The target is Prp, a ribosomal processing cysteine protease from Bacillota. Its site spans helices, strands and the loops beside them, and the binder is an antibody Fv.

Target sequence: MTKAVFWIENGEYIGFEISGHTGNNIIGKDIVCAAISAMTMLTVNTICDVYKQRANTSIDDSRASVSFKLKSRNKGSLGLIRGFYNELAALKEDYPENIDIRAEEILRKGVE

Starting design: VH: EVQLVESGGGLVQPGGSLRLSCAASGYSFLSSAIHWVRQAPGKGLEWIGGIVPAVGATIFSPKFKGRFTISADTSKNTAYLQMNSLRAEDTAVYYCARPFFHIAILYWGQGTLVTVSS VL: DIQMTQSPSSLSASVGDRVTITCRASSSIGSNHLHWYQQKPGKAPKLLIYSASNLRSGVPSRFSGSRSGTDFTLTISSLQPEDFATYYCQQNYLTYTFGQGTKVEIK

Predicted complex (target, then binder):
């Protein structure tokens, strides 16, 4: 099962984490993982290579996870992350046992 | 646990052919490309090419296009490197390698030695 | 094709030295496409730094990476005995290209 967590700040999708993308060698289930990987890389590379936005990309070997969070923002990058969430939610409707997706609101802490 | 295990290396005469295998486990085989990288004794790393198993698309370093081919059998979670018209300079350790989300190569096999000698 | 020119080809250093290795791309690439590997004799390479400056989990903080234009730099701030190895840069914009390597040896 692939787990996806998206981070929302002030109604805008600013990042995500994809994890659990490994561990299943079941033939036929791999195609969902391939689709998620392709959408993930489209999102990351368009933001970084085309929109030239700064972002944190982190790999965690132990969780088989990648996380991505914007440092700088533009309308295109925010829209692309939201579009990625929407496409994963749609994919989950067809493959509910393969995808666990949620969005988490990040509440701003004080500026201390 | 992600594992990549190369096999099929050995001694081969010049002009011969050899097929290397990379058995993959511990991850979704269709979710990632697999690449072949070689290293001649005492020399640097040299990328040969890669395959995207989900669609069978391949890409090669221009140096190797035409003599080497890459394939995958998704029913066996295995990638292959077919090497033809082998020469002495093809003597190397051959690695299969997997990037994580197409970022960096996170996983390498142990390598298999190919020796081209008469 | 993007060529990666790595310098120096080798260096000798003592424990505690600051070591700097440079990798120049033949054309502009984003930082997200430049990676550094460490290789010890008889072993497969290991990812050290990804996307120019991000340390792989478990890599000591004495390692750092940076970019200036088409020049990418790996720095070891205080060389340790386990750091004697060969280091490779690698780009993955469309194709993969490795630098020729830098062997770091004990003086």
């Amino acid at each position: 099962m692939t787990k996806a967590v998206f981070w929302i700040e002030n109604g805008e999708y600013i990042g995500f984490e994809i994890s659990g993308h490994t561990g299943n060698n079941i033939i036929g289930k791999d195609i969902v993982c391939a689709a998620i990987s392709a959408m993930t890389m489209l999102t990351v590379n368009t933001i970084c290579d085309v929109y030239k936005q700064r972002a944190n990309t982190s790999i965690d070997d132990s969780r088989a996870s990648v996380s991505f969070k914007l440092k700088s923002r533009n309308k295109g990058s925010l829209g692309l992350i939201r579009g990625f969430y929407n496409e994963l939610a749609a994919l989950k409707e067809d493959y509910p046992e393969n995808i666990d997706i949620r969005a988490e609101e990040i509440l701003r802490k004080g500026v201390e | 646990e992600v594992q990549l295990v190369e096999s099929g290396g050995g001694l081969v005469q010049p002009g011969g052919s050899l097929r290397l295998s990379c058995a993959a486990s511990g991850y979704s085989f269709l979710s990632s490309a697999i690449h072949w990288v070689r290293q001649a004794p005492g020399k640097g790393l040299e990328w040969i090419g890669g395959i995207v198993p989900a669609v069978g698309a391949t890409i090669f370093s221009p140096k190797f296009k035409g003599r080497f081919t890459i394939s995958a059998d998704t029913s066996k979670n295995t990638a292959y490197l077919q090497m033809n018209s082998l020469r002495a300079e093809d003597t190397a350790v051959y690695y299969c390698a997997r990037p994580f989300f197409h970022i960096a190569i996170l996983y390498w096999g142990q390598g298999t030695l190919v020796t081209v000698s008469s | 094709d993007i060529q990666m020119t790595q310098s120096p080809s080798s260096l000798s250093a003592s424990v505690g030295d600051r070591v700097t290795i440079t990798c120049r791309a033949s054309s502009s690439i984003g930082s997200n496409h430049l990676h550094w590997y460490q290789q010890k004799p008889g072993k497969a390479p290991k990812l050290l730094i990804y996307s120019a400056s991000n340390l792989r989990s478990g890599v000591p903080s004495r390692f750092s990476g940076s970019r200036s234009g088409t020049d990418f730099t790996l720095t070891i701030s205080s060389l340790q005995p386990e750091d004697f190895a060969t280091y490779y840069c690698q780009q993955n914009y469309l194709t993969y290209t490795f630098g020729q390597g830098t062997k770091v040896e004990i003086k």

H: and L: mark the antibody's heavy and light chains, each numbered sequentially, and unprefixed residues are the target's. Each step edits the reference, the best design so far, and is compared with it. All structures and changes in binding are computed, not measured.

## Step 1

If we make H:L30S, do we lose predicted affinity? Yes, it falls sharply. In CDR-H1, H:L30 rests against D30 and I31, and its backbone hydrogen-bonds to D30. With serine, no reliable complex emerges, suggesting that the starting design depends on leucine's greasy bulk. The reference stays.

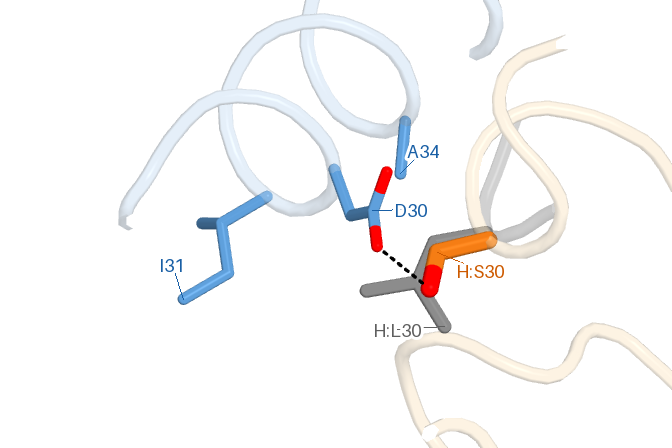
H:L30S beside D30, I31 and A34, with the old side chain gray, the new one orange and target residues blue. These views use one predicted model apiece and draw its polar contacts as dashes; the text follows the consensus of the predictions, so the two can differ.

## Step 2

Would swapping the reference for H:G26T + H:F101Y + H:L106H improve predicted binding? No, it is a setback, and we keep the reference. H:G26 in CDR-H1 makes a backbone hydrogen bond with G23. In CDR-H3, H:F101 nestles among I18, H21, S37, T40 and V66, while H:L106 meets D61. The variant's placement is uncertain, and no single edit can be blamed.

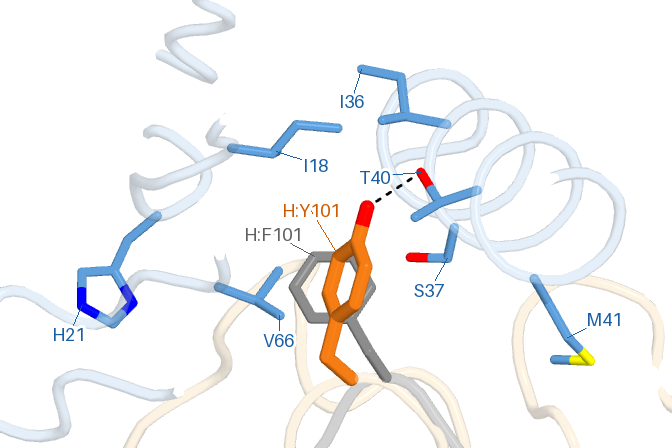
H:F101Y among I18, H21, S37, T40 and V66.

## Step 3

After H:L30S + L:H33R + L:L94G, is the binder predicted to attach better? No, it attaches far less well, with no trustworthy pose. L:H33 in CDR-L1 hydrogen-bonds to D49 in the reference, and L:L94 in CDR-L3 has no lasting contact. H:L30S does great damage alone, so we learn little about its companions. All are discarded.

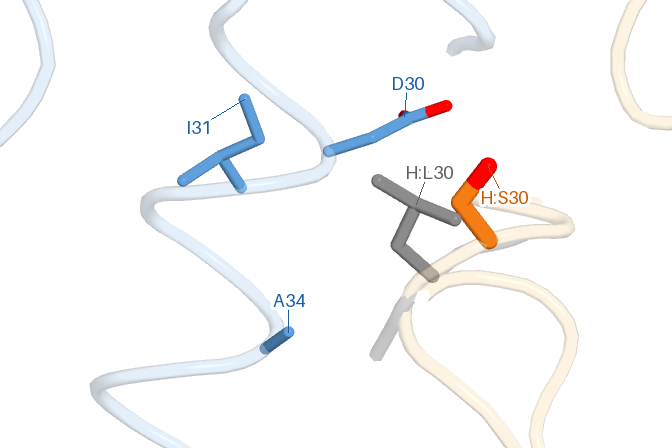
H:L30S near D30, I31 and A34.

## Step 4

Does H:A54Y + H:H102F + L:H33R cost us any predicted binding? No, it gains binding and becomes the reference. In CDR-H3, H:H102 touches only M41, whereas phenylalanine reaches T40, M41, V44 and N45, a largely nonpolar patch suited to its ring. L:R33 turns the hydrogen bond with D49 into a salt bridge. Either could contribute. In CDR-H2, H:Y54 grazes I31 where alanine grazed A34, and H:L30 lets go of I31.

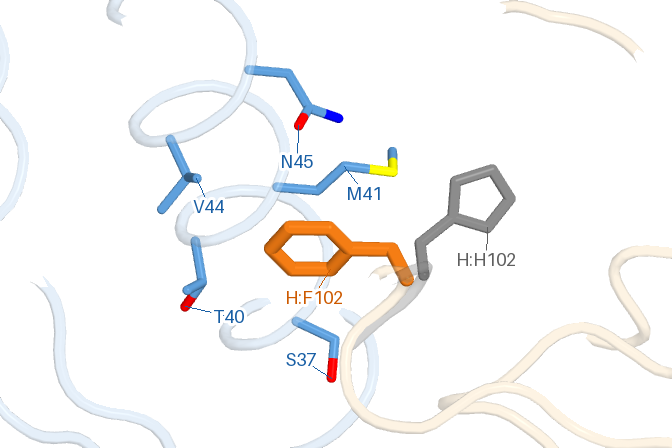
H:H102F against T40, M41, V44 and N45.

## Step 5

If we make H:F100L + H:F101Y + L:Y50F, do we lose predicted affinity? Yes, heavily, and the pose becomes unreliable. H:F100 in CDR-H3 covers I59, A64 and S65, and H:F101 meets I18, H21 and V66. Framework residue L:Y50 lies along S58 and I59, hydrogen-bonding to the I59 backbone. Losing one ring, adding a hydroxyl to another or stripping it from the third could each hurt. The reference stands.

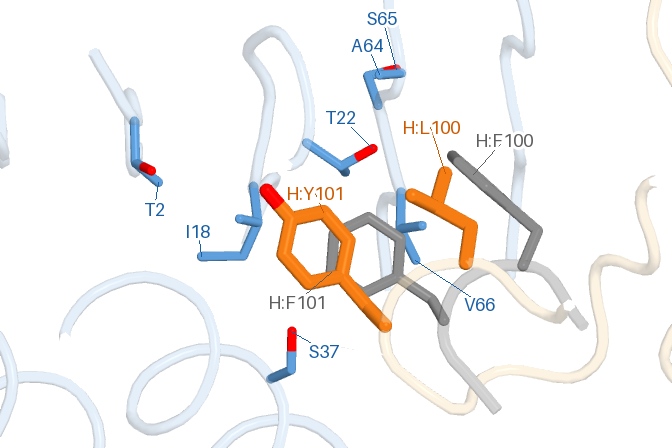
H:F100L and H:F101Y near I18, A64, S65 and V66.

## Step 6

Would trading the reference for H:L30S + L:G30N + L:N32V improve predicted binding? Yes, it is an improvement, and all three carry forward. In CDR-L1, L:G30 has no stable contact, but asparagine touches C48 and hydrogen-bonds to the C48 and Q53 backbones. L:V32 keeps its predecessor's contact with C48 and adds T57.

H:S30 only brushes D30, so why is serine tolerated now? Perhaps leucine matters less once its I31 contact is gone and other loops hold more firmly.

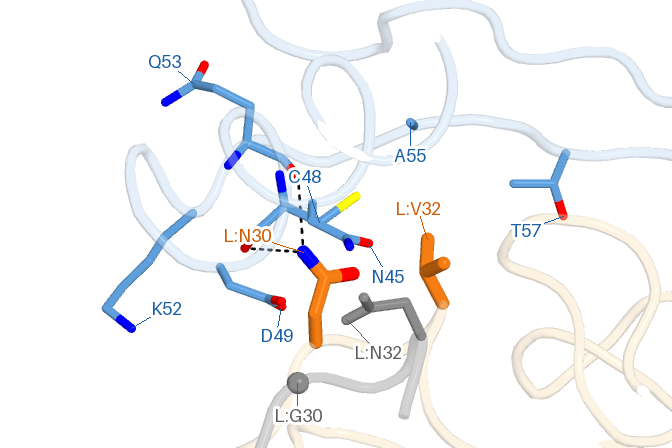
L:G30N and L:N32V near C48, Q53 and T57.

## Step 7

With L:R33W + L:Y50K + L:S57R, is the binder expected to attach better? No, much less well, so the reference remains. Tryptophan cannot reproduce the L:R33 salt bridge with D49 and may also lose its hydrogen bond to N45. Lysine lacks the ring that L:Y50 lays along S58 and I59, while L:S57 in CDR-L2 only skims D61. No dependable pose shows which change matters most.

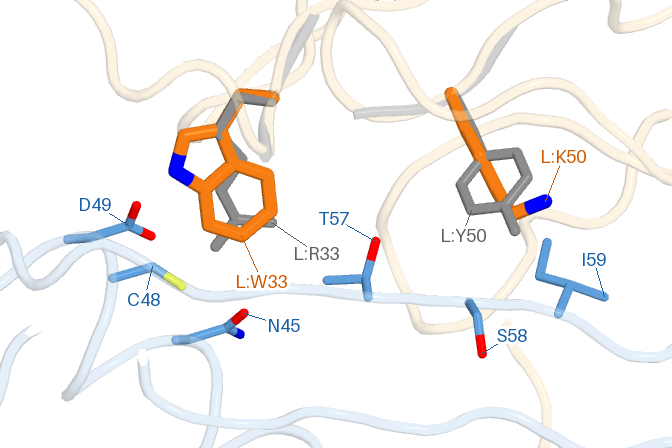
L:Y50K and L:R33W, laid onto the earlier design's pose, near N45, D49, S58 and I59.

## Step 8

Does H:S31Y + L:V32T cost anything in modelled binding? Yes, a great deal is lost, and both are dropped. In CDR-H1, H:S31 fits against C33 and A34, but tyrosine keeps only A34, and nearby H:S28 loses D30 and C33. The large ring may displace the loop. The more polar L:T32 also loosens valine's contacts with C48 and T57.

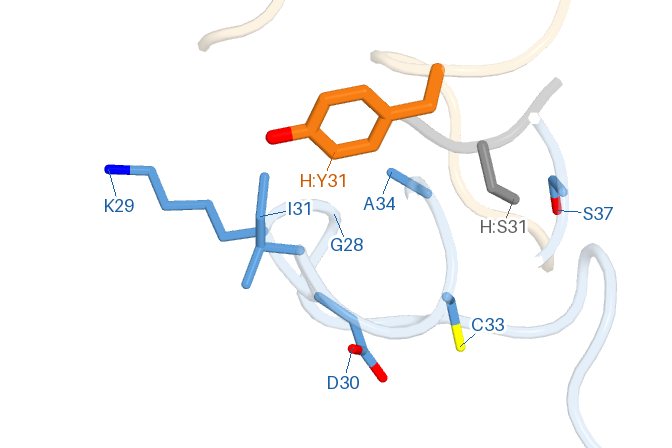
H:S31Y near D30, C33 and A34.

## Step 9

If we make H:Y27M + H:S30Y + L:S51R, does predicted affinity fall? Yes, steeply, and the reference is unchanged. Methionine, like H:Y27, only skims the loop around G23. H:Y30 gains contact with D30 and A34, but H:S31 loses C33. In CDR-L2, arginine leans on T57 without the hydrogen bond L:S51 made, and H:F102 loses T57 and V66. The added bulk may unsettle the fit.

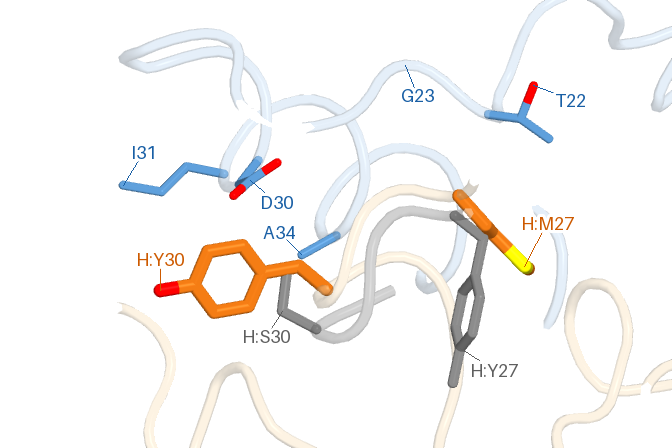
H:S30Y and H:Y27M near T22, G23, D30 and A34.

## Step 10

Would replacing the reference with H:A104P + L:S31D improve computed binding? Yes, and we adopt both. Neither position, in CDR-H3 and CDR-L1 respectively, holds the target before or after. H:F102 even loses T40, and L:V32 loses T57, so contacts do not explain the gain. Proline might stiffen its loop, but the edits are never tested separately.

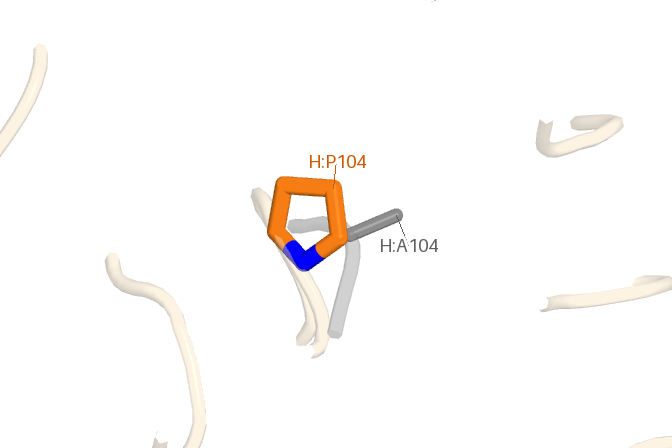
H:A104P, with no target residue close enough to draw.

## Step 11

After L:R33H, does the modelled binder attach better? No, it attaches less well, so arginine stays. Histidine still hydrogen-bonds to D49 but gives up the salt bridge and the bond to N45. H:F101 also loses H21, and H:F102 loses F68. This lone edit suggests that arginine's charge and reach both count.

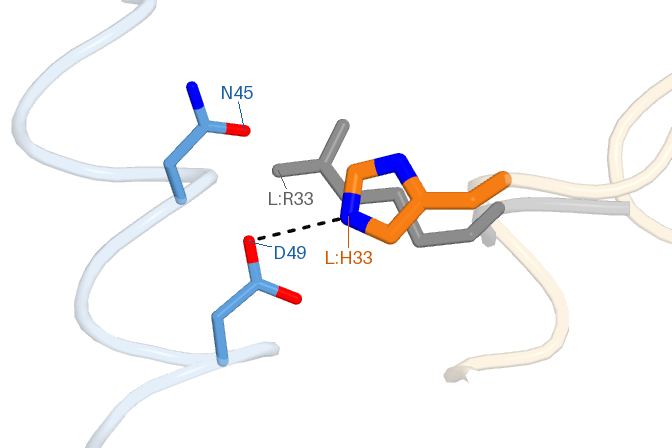
L:R33H facing N45 and D49.

## Step 12

Does H:Y27V + H:F102I + L:N30D cost us predicted binding? Yes, the loss is large, with no credible pose, and we keep the reference. H:Y27 makes only glancing contacts, but H:F102 spans M41, V44, T57, V66 and F68, which the smaller isoleucine may struggle to fill. Aspartate, unlike L:N30, cannot normally donate side-chain hydrogen bonds to the C48 and Q53 backbones. Either could be responsible.

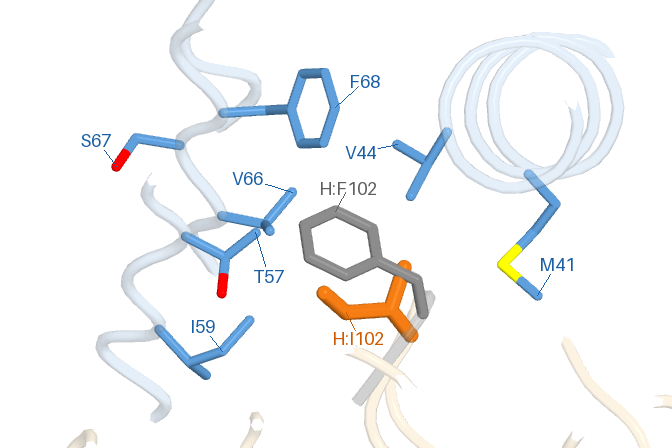
H:F102I among M41, V44, T57, V66 and F68.

## Step 13

If we make H:P99D, do we lose predicted affinity? No, we gain it, and this becomes the reference. Neither proline nor aspartate steadily touches the target from this CDR-H3 position, though neighbouring H:F100 picks up I59. The benefit is probably indirect, perhaps through loop shape.

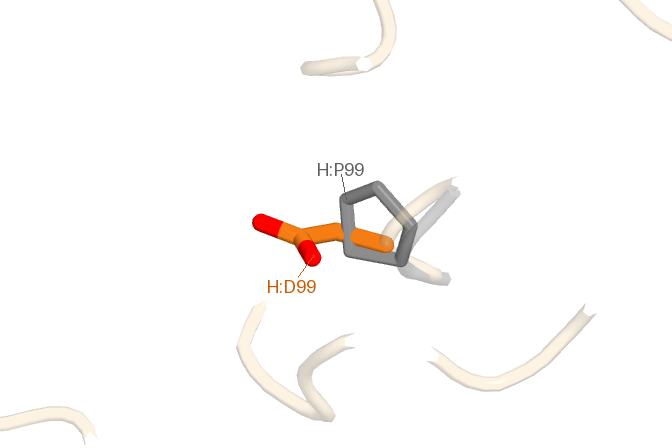
H:P99D, with no target residue near enough to show.

## Step 14

Would swapping the reference for H:S32G improve predicted binding? No, it is a lateral change, so serine stays. Neither residue engages the target from this CDR-H1 position. H:S31 loses A34 and H:F100 loses I59, apparently at little cost.

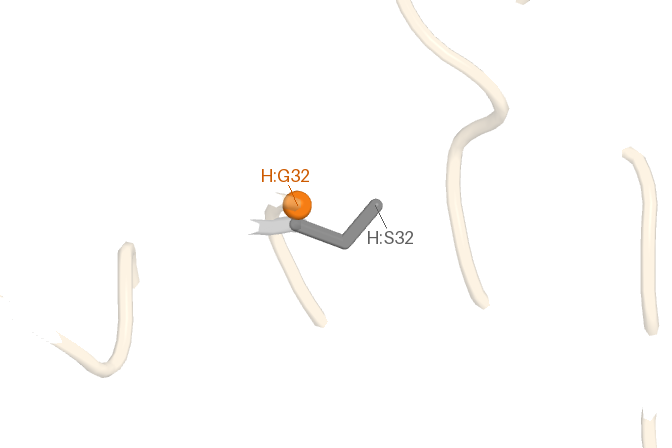
H:S32G, with no target residue within drawing range.

## Step 15

After H:Y27H + H:F102D + L:R33H, is attachment predicted to improve? No, it is far weaker, and the reference holds. H:H27 reaches H21, where tyrosine only brushed the adjoining loop residues. H:D102 keeps just V44 of phenylalanine's broad patch, and a charge probably suits that greasy surface poorly. L:H33 again forfeits the D49 salt bridge and the bond to N45.

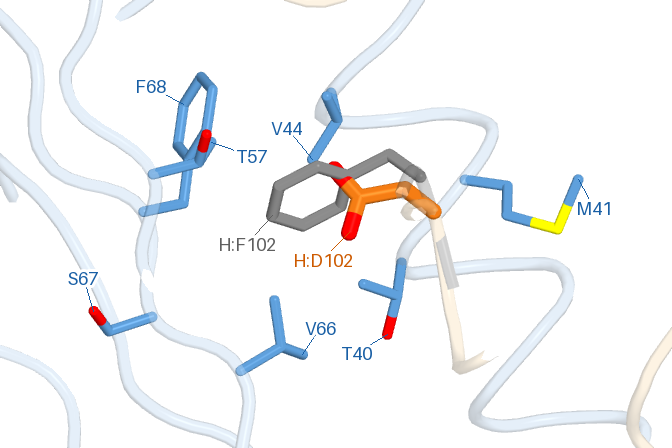
H:F102D near M41, V44, V66 and F68.

## Step 16

Does H:S32G + H:A57V cost anything in predicted binding? No, binding holds, but without a gain the reference stays. Neither H:S32 nor H:A57, in CDR-H2, steadily contacts the target, and nor do their replacements. H:S30 gains A34, while H:S31 loses C33 and A34 and H:F100 loses I59, with little net effect.

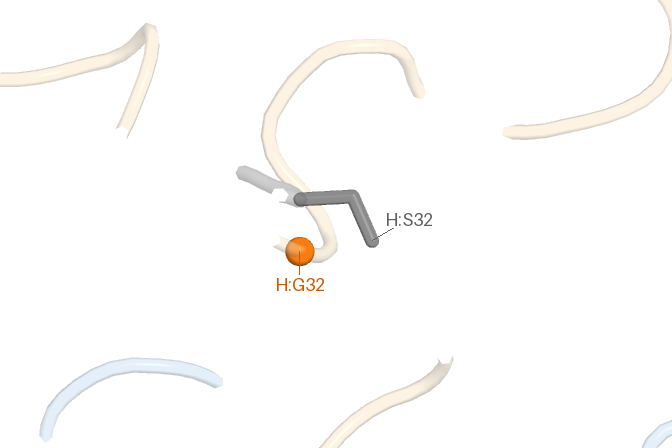
H:S32G, again with no target residue close enough to draw.

## What the target wants

The best design is the reference from step 13, with a confidently modelled interface and far better predicted binding than the start. It carries H:L30S + H:A54Y + H:P99D + H:H102F + H:A104P + L:G30N + L:S31D + L:N32V + L:H33R.

Final design: VH: EVQLVESGGGLVQPGGSLRLSCAASGYSFSSSAIHWVRQAPGKGLEWIGGIVPYVGATIFSPKFKGRFTISADTSKNTAYLQMNSLRAEDTAVYYCARDFFFIPILYWGQGTLVTVSS VL: DIQMTQSPSSLSASVGDRVTITCRASSSINDVRLHWYQQKPGKAPKLLIYSASNLRSGVPSRFSGSRSGTDFTLTISSLQPEDFATYYCQQNYLTYTFGQGTKVEIK

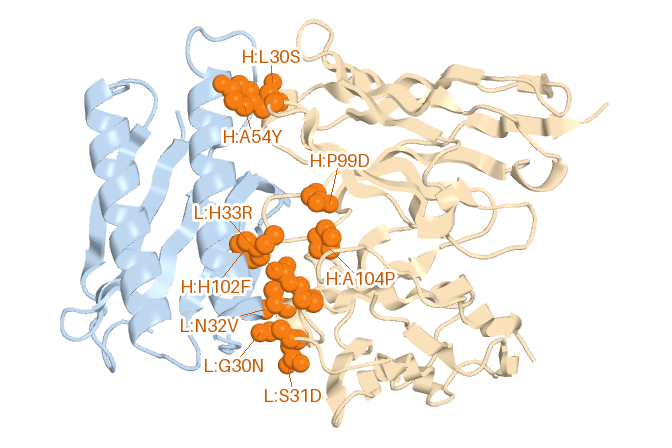
The final complex, with the target pale blue, the binder pale orange and side chains that differ from the start as orange spheres.

The predictions favor a core of phenylalanines in CDR-H3: H:F100 over I59 and A64 to V66, H:F101 by I18 and H21, and H:F102 across M41, V44, V66 and F68. Beside it they favor well-matched polar groups, most clearly a long, positive L:R33 reaching D49 and N45. L:N30 bonds to the C48 and Q53 backbones, L:Y50 to the I59 backbone and L:S51 to T57, while L:R56 pairs with D61.

At the edges, the models favor a small H:S31 against C33 and A34, and a nonpolar L:V32 against C48. H:D99 helps without touching the target, as does the pair H:P104 and L:D31.

The predictions argue against histidine at L:33 and against removing H:L30 from the otherwise unedited design. More tentatively, since these edits come only in groups, they discourage shrinking the core rings, making them polar or charged, and crowding H:30 or H:31 with tyrosine.